# Exploring a nanobody interface with a thioesterase domain

The target is a thioesterase domain-containing protein from Xanthomonadales, possibly just one domain of it. The modelled site lies mainly on β-strands, with neighboring loops and helices.

Target sequence: MTRVVFETVLEVRWRDLDAFNHVNNASYLGYIEEARVRWFKSLSHDWAGETAAPIMAAVAVNYRRPINWPETVRVELFAERIGGKSLTLGHRILAAGDEATLYCDGHTVLVWVDRGGQSVPLPENVRAACA

Starting nanobody: QVQLVESGGGLVQAGGSLRLSCAASGRTLDSYVMGWFRQAPGKEREFVAAIYLSNGVAYYADSVKGRFTISRDNAKNTVYLQMNSLKPEDTAVYYCAARPLRGRSGGSEESYAYWGQGTQVTVSS

A model of the two together, with the target as the first chain:
């Protein structure tokens, strides 16, 4: 059973759409990123002052159903794999209004690097949040 | 152990308003999501509204958006559902429910760990 480490709700914006009232596939990454940033901010008082930053090394997105406007989505994040210097962070994008409709699932592989670009160990607060 | 007790149901004419309350007891719920579900005769129970008790952010089913407002009073350990512009289609038993914020994925009623007994809302035409 995969345990959710963070969730948030987001409003779909009209500008996210293609000409046929479907959220553009690239915009899904924006929702996932927003949720991820909100999670990191929730873990650290000094988020902007960190000397190591997560870099996205890979992302997988499975498009299950189109998203229309207007809509509110709920983004769930969960830890799929915890490495020494990396985290595979799973995601699901769901309809907030019925809690059952799945729009998207997948994962993002994150690697922490210092200011010189060298990989560094996962921050302890991130590791603890995923335990 | 959490216990949820709904109140405020009743009979109301179409176009009218009603406010439901859900009092929670047993523990502090600051890391929970509280919500309302409803079940009309012969139908499946459906989601109505939810609120994050930690920050007060709310979300709603499409069928009630703009008409219903969920709110919280953490000091009283109570959530409210203000129902305006009621329609006969809103007639149902309304259930209060709670789920942990960092709980099981899936977002369905199965993720809700605690349920109230329900309160009847009847909207006459």
């Amino acid at each position: 059973m995969t345990r959710v480490v963070f969730e948030t709700v987001l409003e779909v914006r009209w500008r996210d759409l293609d000409a046929f009232n479907h959220v553009n596939n690239a915009s899904y990454l924006g929702y996932i990123e927003e949720a991820r940033v909100r999670w990191f901010k929730s873990l650290s008082h000094d988020w902007a002052g960190e000397t190591a930053a997560p870099i996205m090394a890979a992302v997988a997105v499975n498009y299950r159903r189109p998203i229309n406007w207007p809509e509110t989505v709920r983004v769930e994040l969960f830890a799929e794999r915890i490495g020494g210097k990396s985290l595979t962070l799973g995601h699901r994008i769901l309809a907030a209004g019925d809690e059952a409709t799945l729009y998207c699932d997948g994962h993002t592989v994150l690697v922490w690097v210092d200011r010189g670009g060298q990989s560094v160990p996962l921050p302890e607060n991130v590791r603890a949040a995923c335990a | 152990q959490v216990q949820l007790v709904e109140s405020g149901g009743g009979l109301v004419q179409a176009g009218g308003s009603l406010r439901l309350s859900c009092a929670a007891s047993g523990r502090t719920l600051d890391s929970y999501v509280m919500g309302w579900f409803r079940q009309a005769p012969g139908k499946e129970r459906e989601f109505v509204a939810a609120i994050y008790l930690s920050n007060g952010v709310a979300y709603y089913a499409d069928s009630v958006k703009g008409r219903f407002t969920i709110s919280r009073d953490n000091a009283k350990n109570t959530v409210y559902l203000q129902m305006n512009s009621l329609k006969p289609e809103d007639t149902a038993v309304y259930y209060c429910a709670a789920r942990p914020l960092r709980g099981r994925s899936g977002g369905s009623e199965e993720s809700y760990a605690y349920w109230g007994q329900g309160t009847q809302v009847t909207v006459s035409s």

Every structure and outcome here comes from computation, not from measurement. Numbering is sequential along each chain, rather than by an antibody scheme, and residues belong to the nanobody unless marked as the target's.

The starting nanobody is the first working design, the best so far, on which each variant is built and against which it is judged. Its CDR2 loop rests against target V9. In CDR3, R99 forms a salt bridge with target E7, and G103 pairs backbones with target V4.

## L101→F and Y112→F

These CDR3 swaps are predicted to be very harmful. L101 lies against target E7, while Y112 only grazes target E99. The variant cannot be placed reliably, so the cause is unclear, and it is dropped.

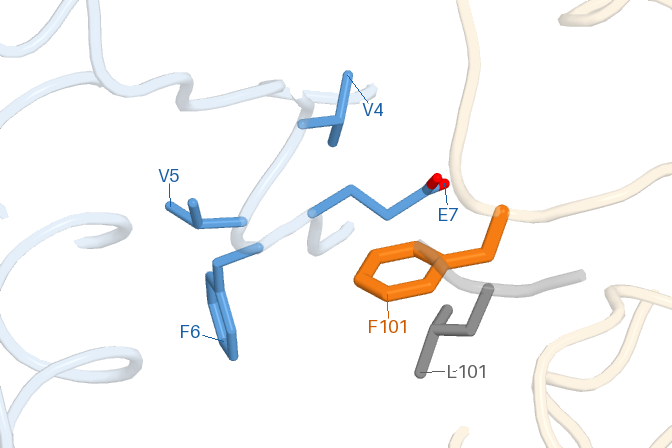
L101→F is shown with target V4, V5, F6 and E7, with the old side chain gray, the new one orange and target residues blue. Here and below, any dashes link polar atoms that lie close in one sampled model; the description keeps to bonds found in a majority of the models.

## Y52→Q and G106→H

This pair is also predicted to be severely harmful. Y52 in CDR2 hydrogen-bonds to target E7 and covers target V9; G106 in CDR3 skims target R74, E76 and nearby residues. No dependable pose emerges, perhaps because glutamine lacks the ring or histidine needs too much room.

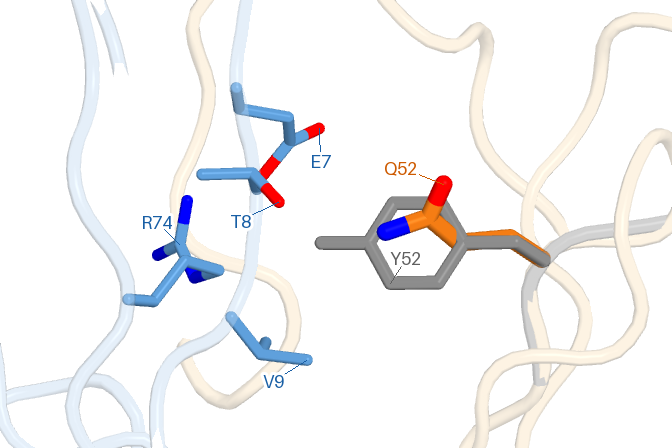
Y52→Q is overlaid on the earlier pose, with target E7, T8, V9 and R74.

## Y59→S and S108→H

The prediction is strongly harmful. Y59 in CDR2 contacts target V9 and A96 and hydrogen-bonds to target E99, which S108 in CDR3 merely brushes. Serine may be too small to replace that packing, but the new arrangement is uncertain.

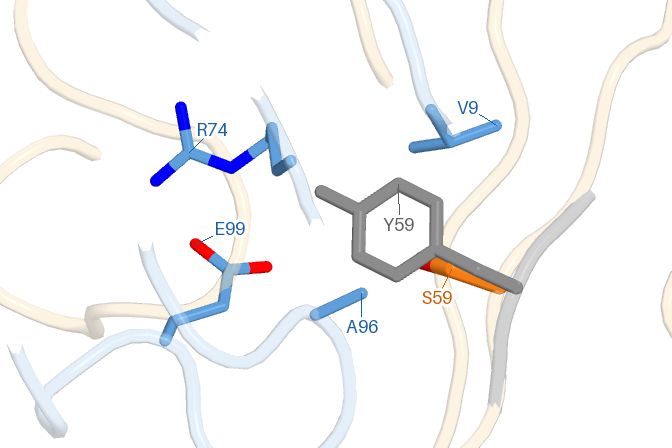
Y59→S is overlaid on the earlier pose, with target V9, R74, A96 and E99.

## Y52→N and L101→R

Together these are predicted to be very harmful. Both original residues press against target E7. Arginine might seem a natural partner for glutamate, yet no reliable pose results, suggesting that polar groups do not readily replace this packing.

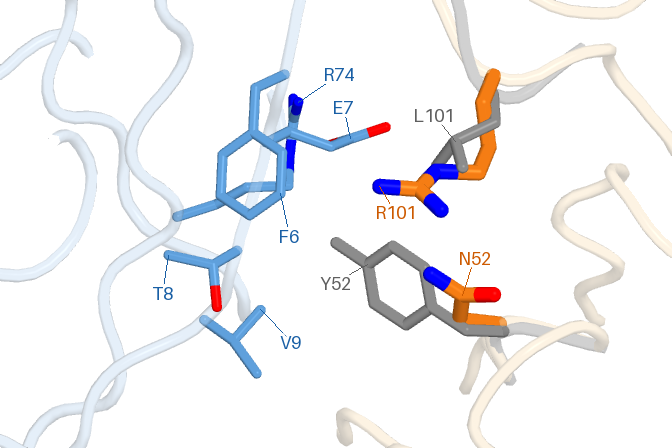
Y52→N and L101→R are overlaid on the earlier pose, with target F6 through V9 and R74.

## Y59→F and G106→A

These swaps are predicted to be highly harmful, leaving the placement uncertain. Phenylalanine lacks the hydroxyl available to bond with target E99, and alanine adds a methyl close to the target surface. Either small change could be responsible.

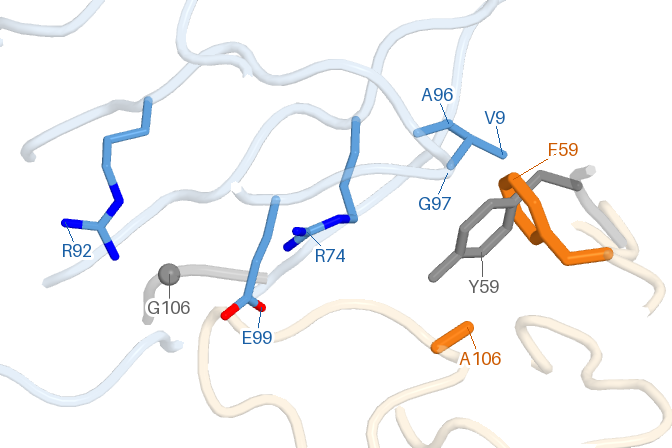
Y59→F and G106→A appear with target V9, R74, R92, A96, G97 and E99.

## Y52→V and Y59→K

A very harmful effect is predicted, with no convincing pose. Both tyrosines that lean on target V9 are gone, which plausibly strips CDR2 of much of its contact surface. The starting nanobody remains the working design.

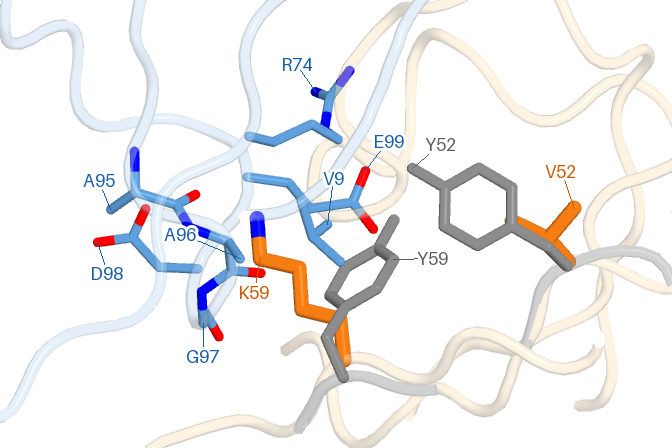
Y52→V and Y59→K are overlaid on the earlier pose, with target V9, R74 and A95 through E99.

## S54→D and G107→N

This variant is predicted to be helpful and becomes the working design. In CDR3, G107 makes only glancing contacts, whereas N107 hydrogen-bonds to the target A96 backbone and, through its own backbone, to target E99. In CDR2, S54 has no steady partner and D54 just reaches target T8.

The pose shifts too. Y52 gains target T8, V57 meets target V9, and N55 bonds to that valine's backbone. Framework F47 leaves target G97 and E99, and Y59 leaves target V9. The new bonds plausibly explain the gain, though neither swap is tested alone.

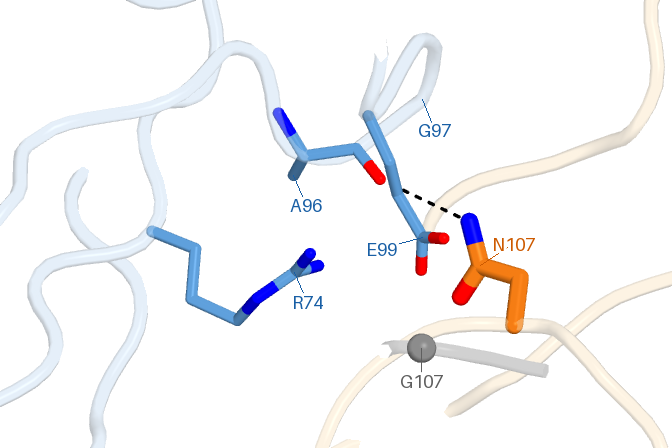
G107→N appears with target R74, A96, G97 and E99, the old binder overlaid on the new pose.

## R102→L and G103→R

These CDR3 swaps are predicted to be severely harmful. R102 rests on target V5 despite the like charge of target R3 nearby, and G103 pairs with the target V4 backbone. The variant has no trustworthy pose; replacing flexible glycine may disrupt that pairing.

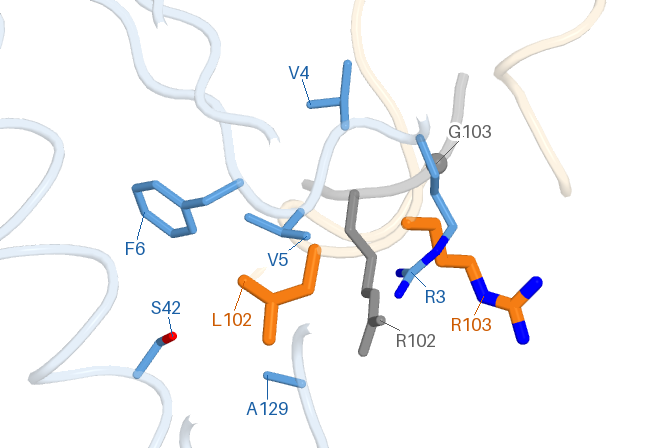
R102→L and G103→R appear with target R3 through F6, S42 and A129.

## L101→A and G106→F

Again the prediction is very harmful, and the placement unresolved. In the working design, L101 contacts target F6 and pairs backbones with target E7. Alanine may leave a gap, while phenylalanine may crowd target R74 and E99.

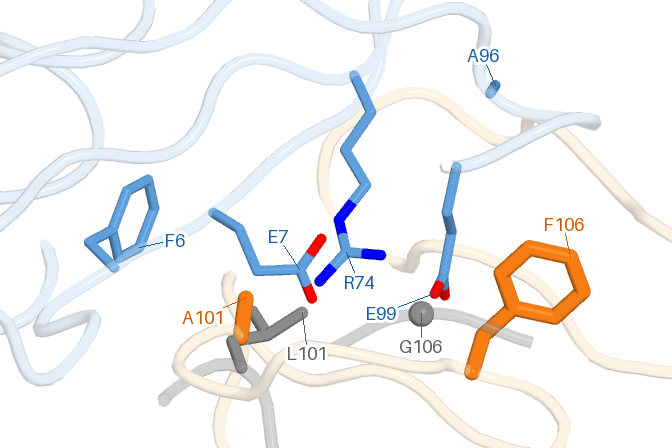
L101→A and G106→F appear with target F6, E7, R74, A96 and E99.

## L101→I and G106→R

This combination is predicted to be strongly harmful. Isoleucine branches nearer the backbone, possibly disturbing the fit at target F6 and E7, and arginine brings bulk and positive charge toward target R74. Without a reliable pose, both explanations are tentative.

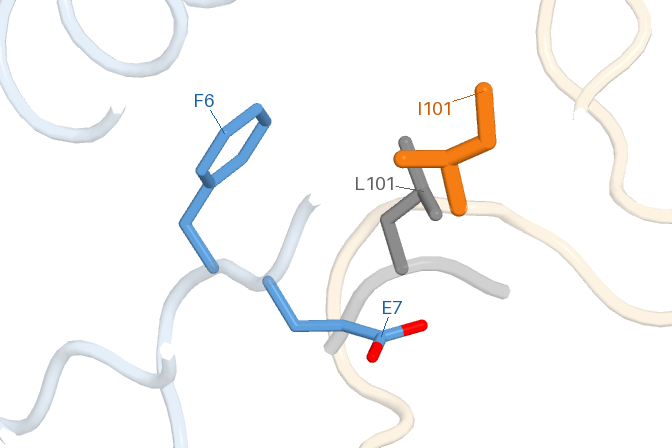
L101→I appears with target F6 and E7.

## L101→F and N107→R

The variant is predicted to be very harmful. F101 contacts target F6 and E7 but loses leucine's backbone bond to the latter, and N55 loses its bond to target V9. R107 keeps the bonds to target A96 and E99 and adds one to the target G97 backbone. The losses along the strand may outweigh that gain.

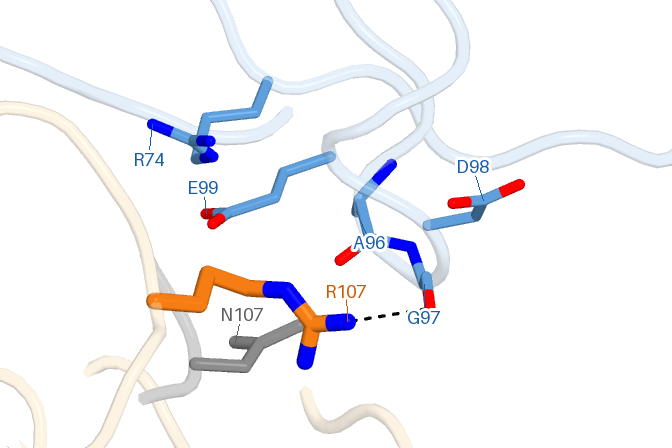
N107→R appears with target R74 and A96 through E99.

## T28→N and S31→L

These CDR1 swaps are predicted to be helpful, and both are carried forward. Neither old residue touches the target steadily, nor does N28. L31 grazes target S42 on a helix, perhaps extending the interface, but so faint a contact hardly explains the gain.

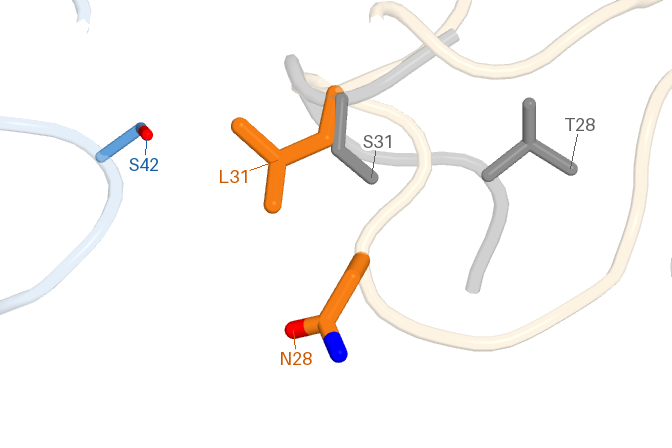
T28→N and S31→L appear with target S42.

## Y52→F and N107→H

Prediction marks this pair as highly harmful, with no settled pose. Phenylalanine keeps the ring that covers target E7, T8 and V9 but has no hydroxyl to offer the glutamate. Histidine may also fail to reproduce asparagine's bond to target A96.

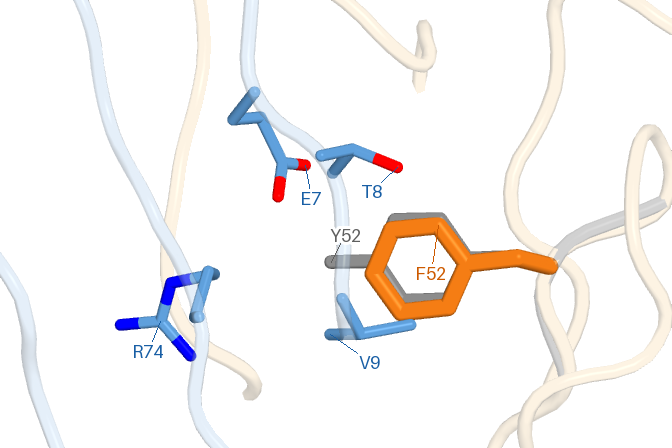
Y52→F is overlaid on the earlier pose, with target E7, T8, V9 and R74.

## S105→T and N107→G

These CDR3 swaps are predicted to be harmful. S105 hydrogen-bonds to target R74 and E76; in a shifted pose, T105 instead pairs backbones with target T2 and contacts target V4 and F78. G107 gives up the bonds to target A96 and E99.

F47 and Y59 regain target E99, but Y52 loses target T8 and V9, and N55 loses its bond to the strand. The new contacts apparently do not compensate.

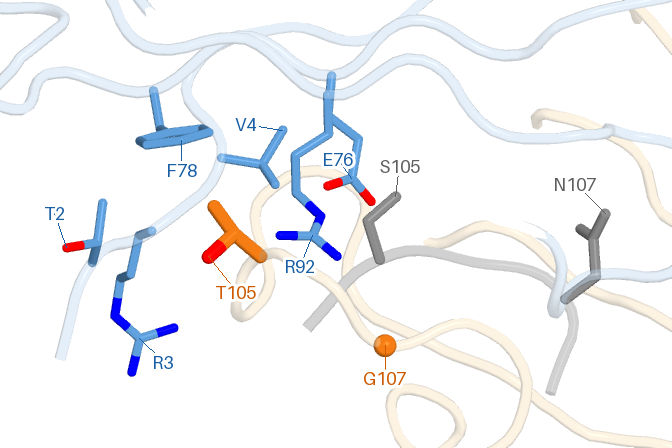
S105→T and N107→G appear with target T2 through V4, E76, F78 and R92, the old binder overlaid on the new pose.

## Y52→V and R102→V

Here the predicted effect is severely harmful, and no reliable pose remains. Valine cannot supply Y52's ring or hydroxyl at target E7. It may also be too short to replace R102, which contacts target V5 and bonds to the target A129 backbone.

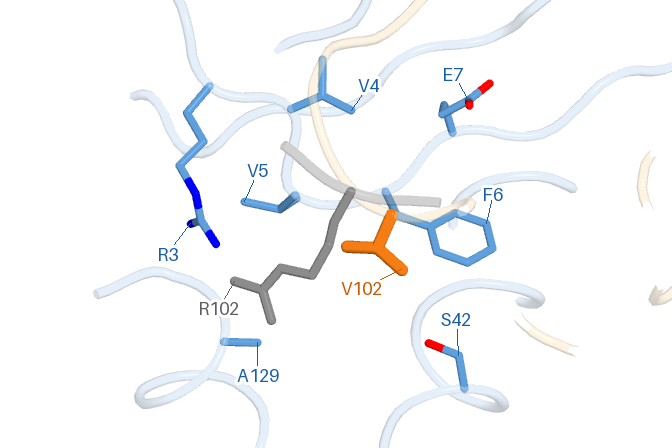
R102→V is overlaid on the earlier pose, with target R3 through E7, S42 and A129.

## Y59→I and Y112→F

This pair is predicted to be helpful and joins the working design. Y59 lies against target A96 and G97, whereas I59 fits against target T72 and A96, where a compact nonpolar side chain may suit the methyl groups. Position 112 has no steady contact before or after, and S105 loses its bond to target R74. Neither swap can be credited alone.

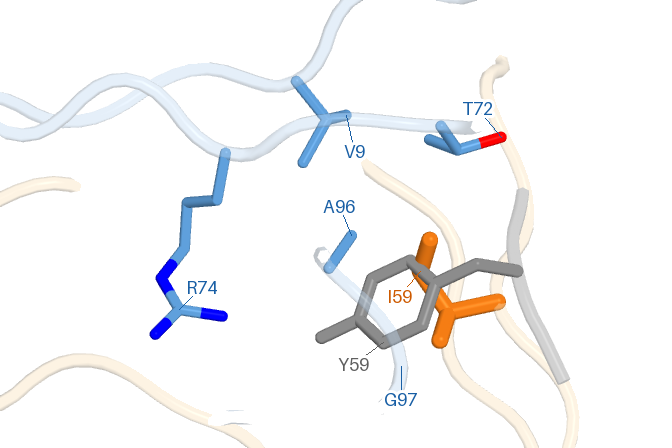
Y59→I appears with target V9, T72, R74, A96 and G97.

## The resulting design

The best design carries T28→N, S31→L, S54→D, Y59→I, G107→N and Y112→F. Together they are predicted to be very helpful relative to the start, and the interface is modelled with confidence.

Final nanobody: QVQLVESGGGLVQAGGSLRLSCAASGRNLDLYVMGWFRQAPGKEREFVAAIYLDNGVAIYADSVKGRFTISRDNAKNTVYLQMNSLKPEDTAVYYCAARPLRGRSGNSEESFAYWGQGTQVTVSS

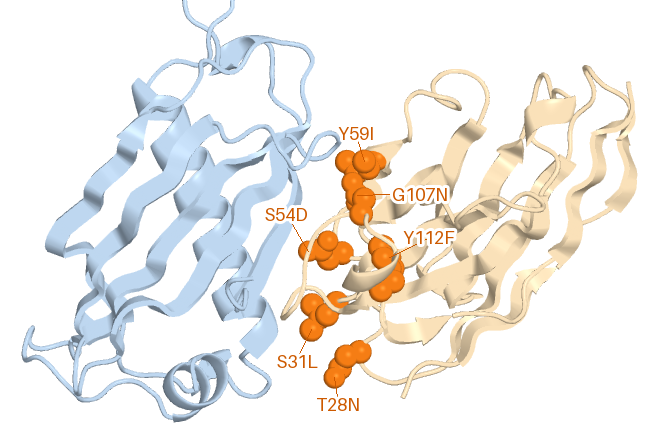
The final complex shows the target in pale blue and the nanobody in pale orange, with changed side chains as orange spheres.

## What this target wants from a binder

The predictions favor a binder that follows the target's V4 to V9 stretch, bonding to its backbone through G103, L101 and N55. Nonpolar surfaces accompany those bonds: L101 on target F6, and V57 on target V9. Target E7 takes a salt bridge from R99 and both packing and a hydrogen bond from Y52, while the long R102 reaches target V5 and A129.

Around this core, they favor small polar side chains, with S105 bonding to target E76 and N107 to the target's A96 to E99 loop. Aliphatic side chains fit at the edges, I59 against target T72 and A96, and L31 against target S42.

They disfavor replacing Y52 or L101, even conservatively, adding a side chain at G106, disturbing R102 and G103, or exchanging N107. Because every variant combines swaps, these are patterns across variants rather than proven effects of single residues.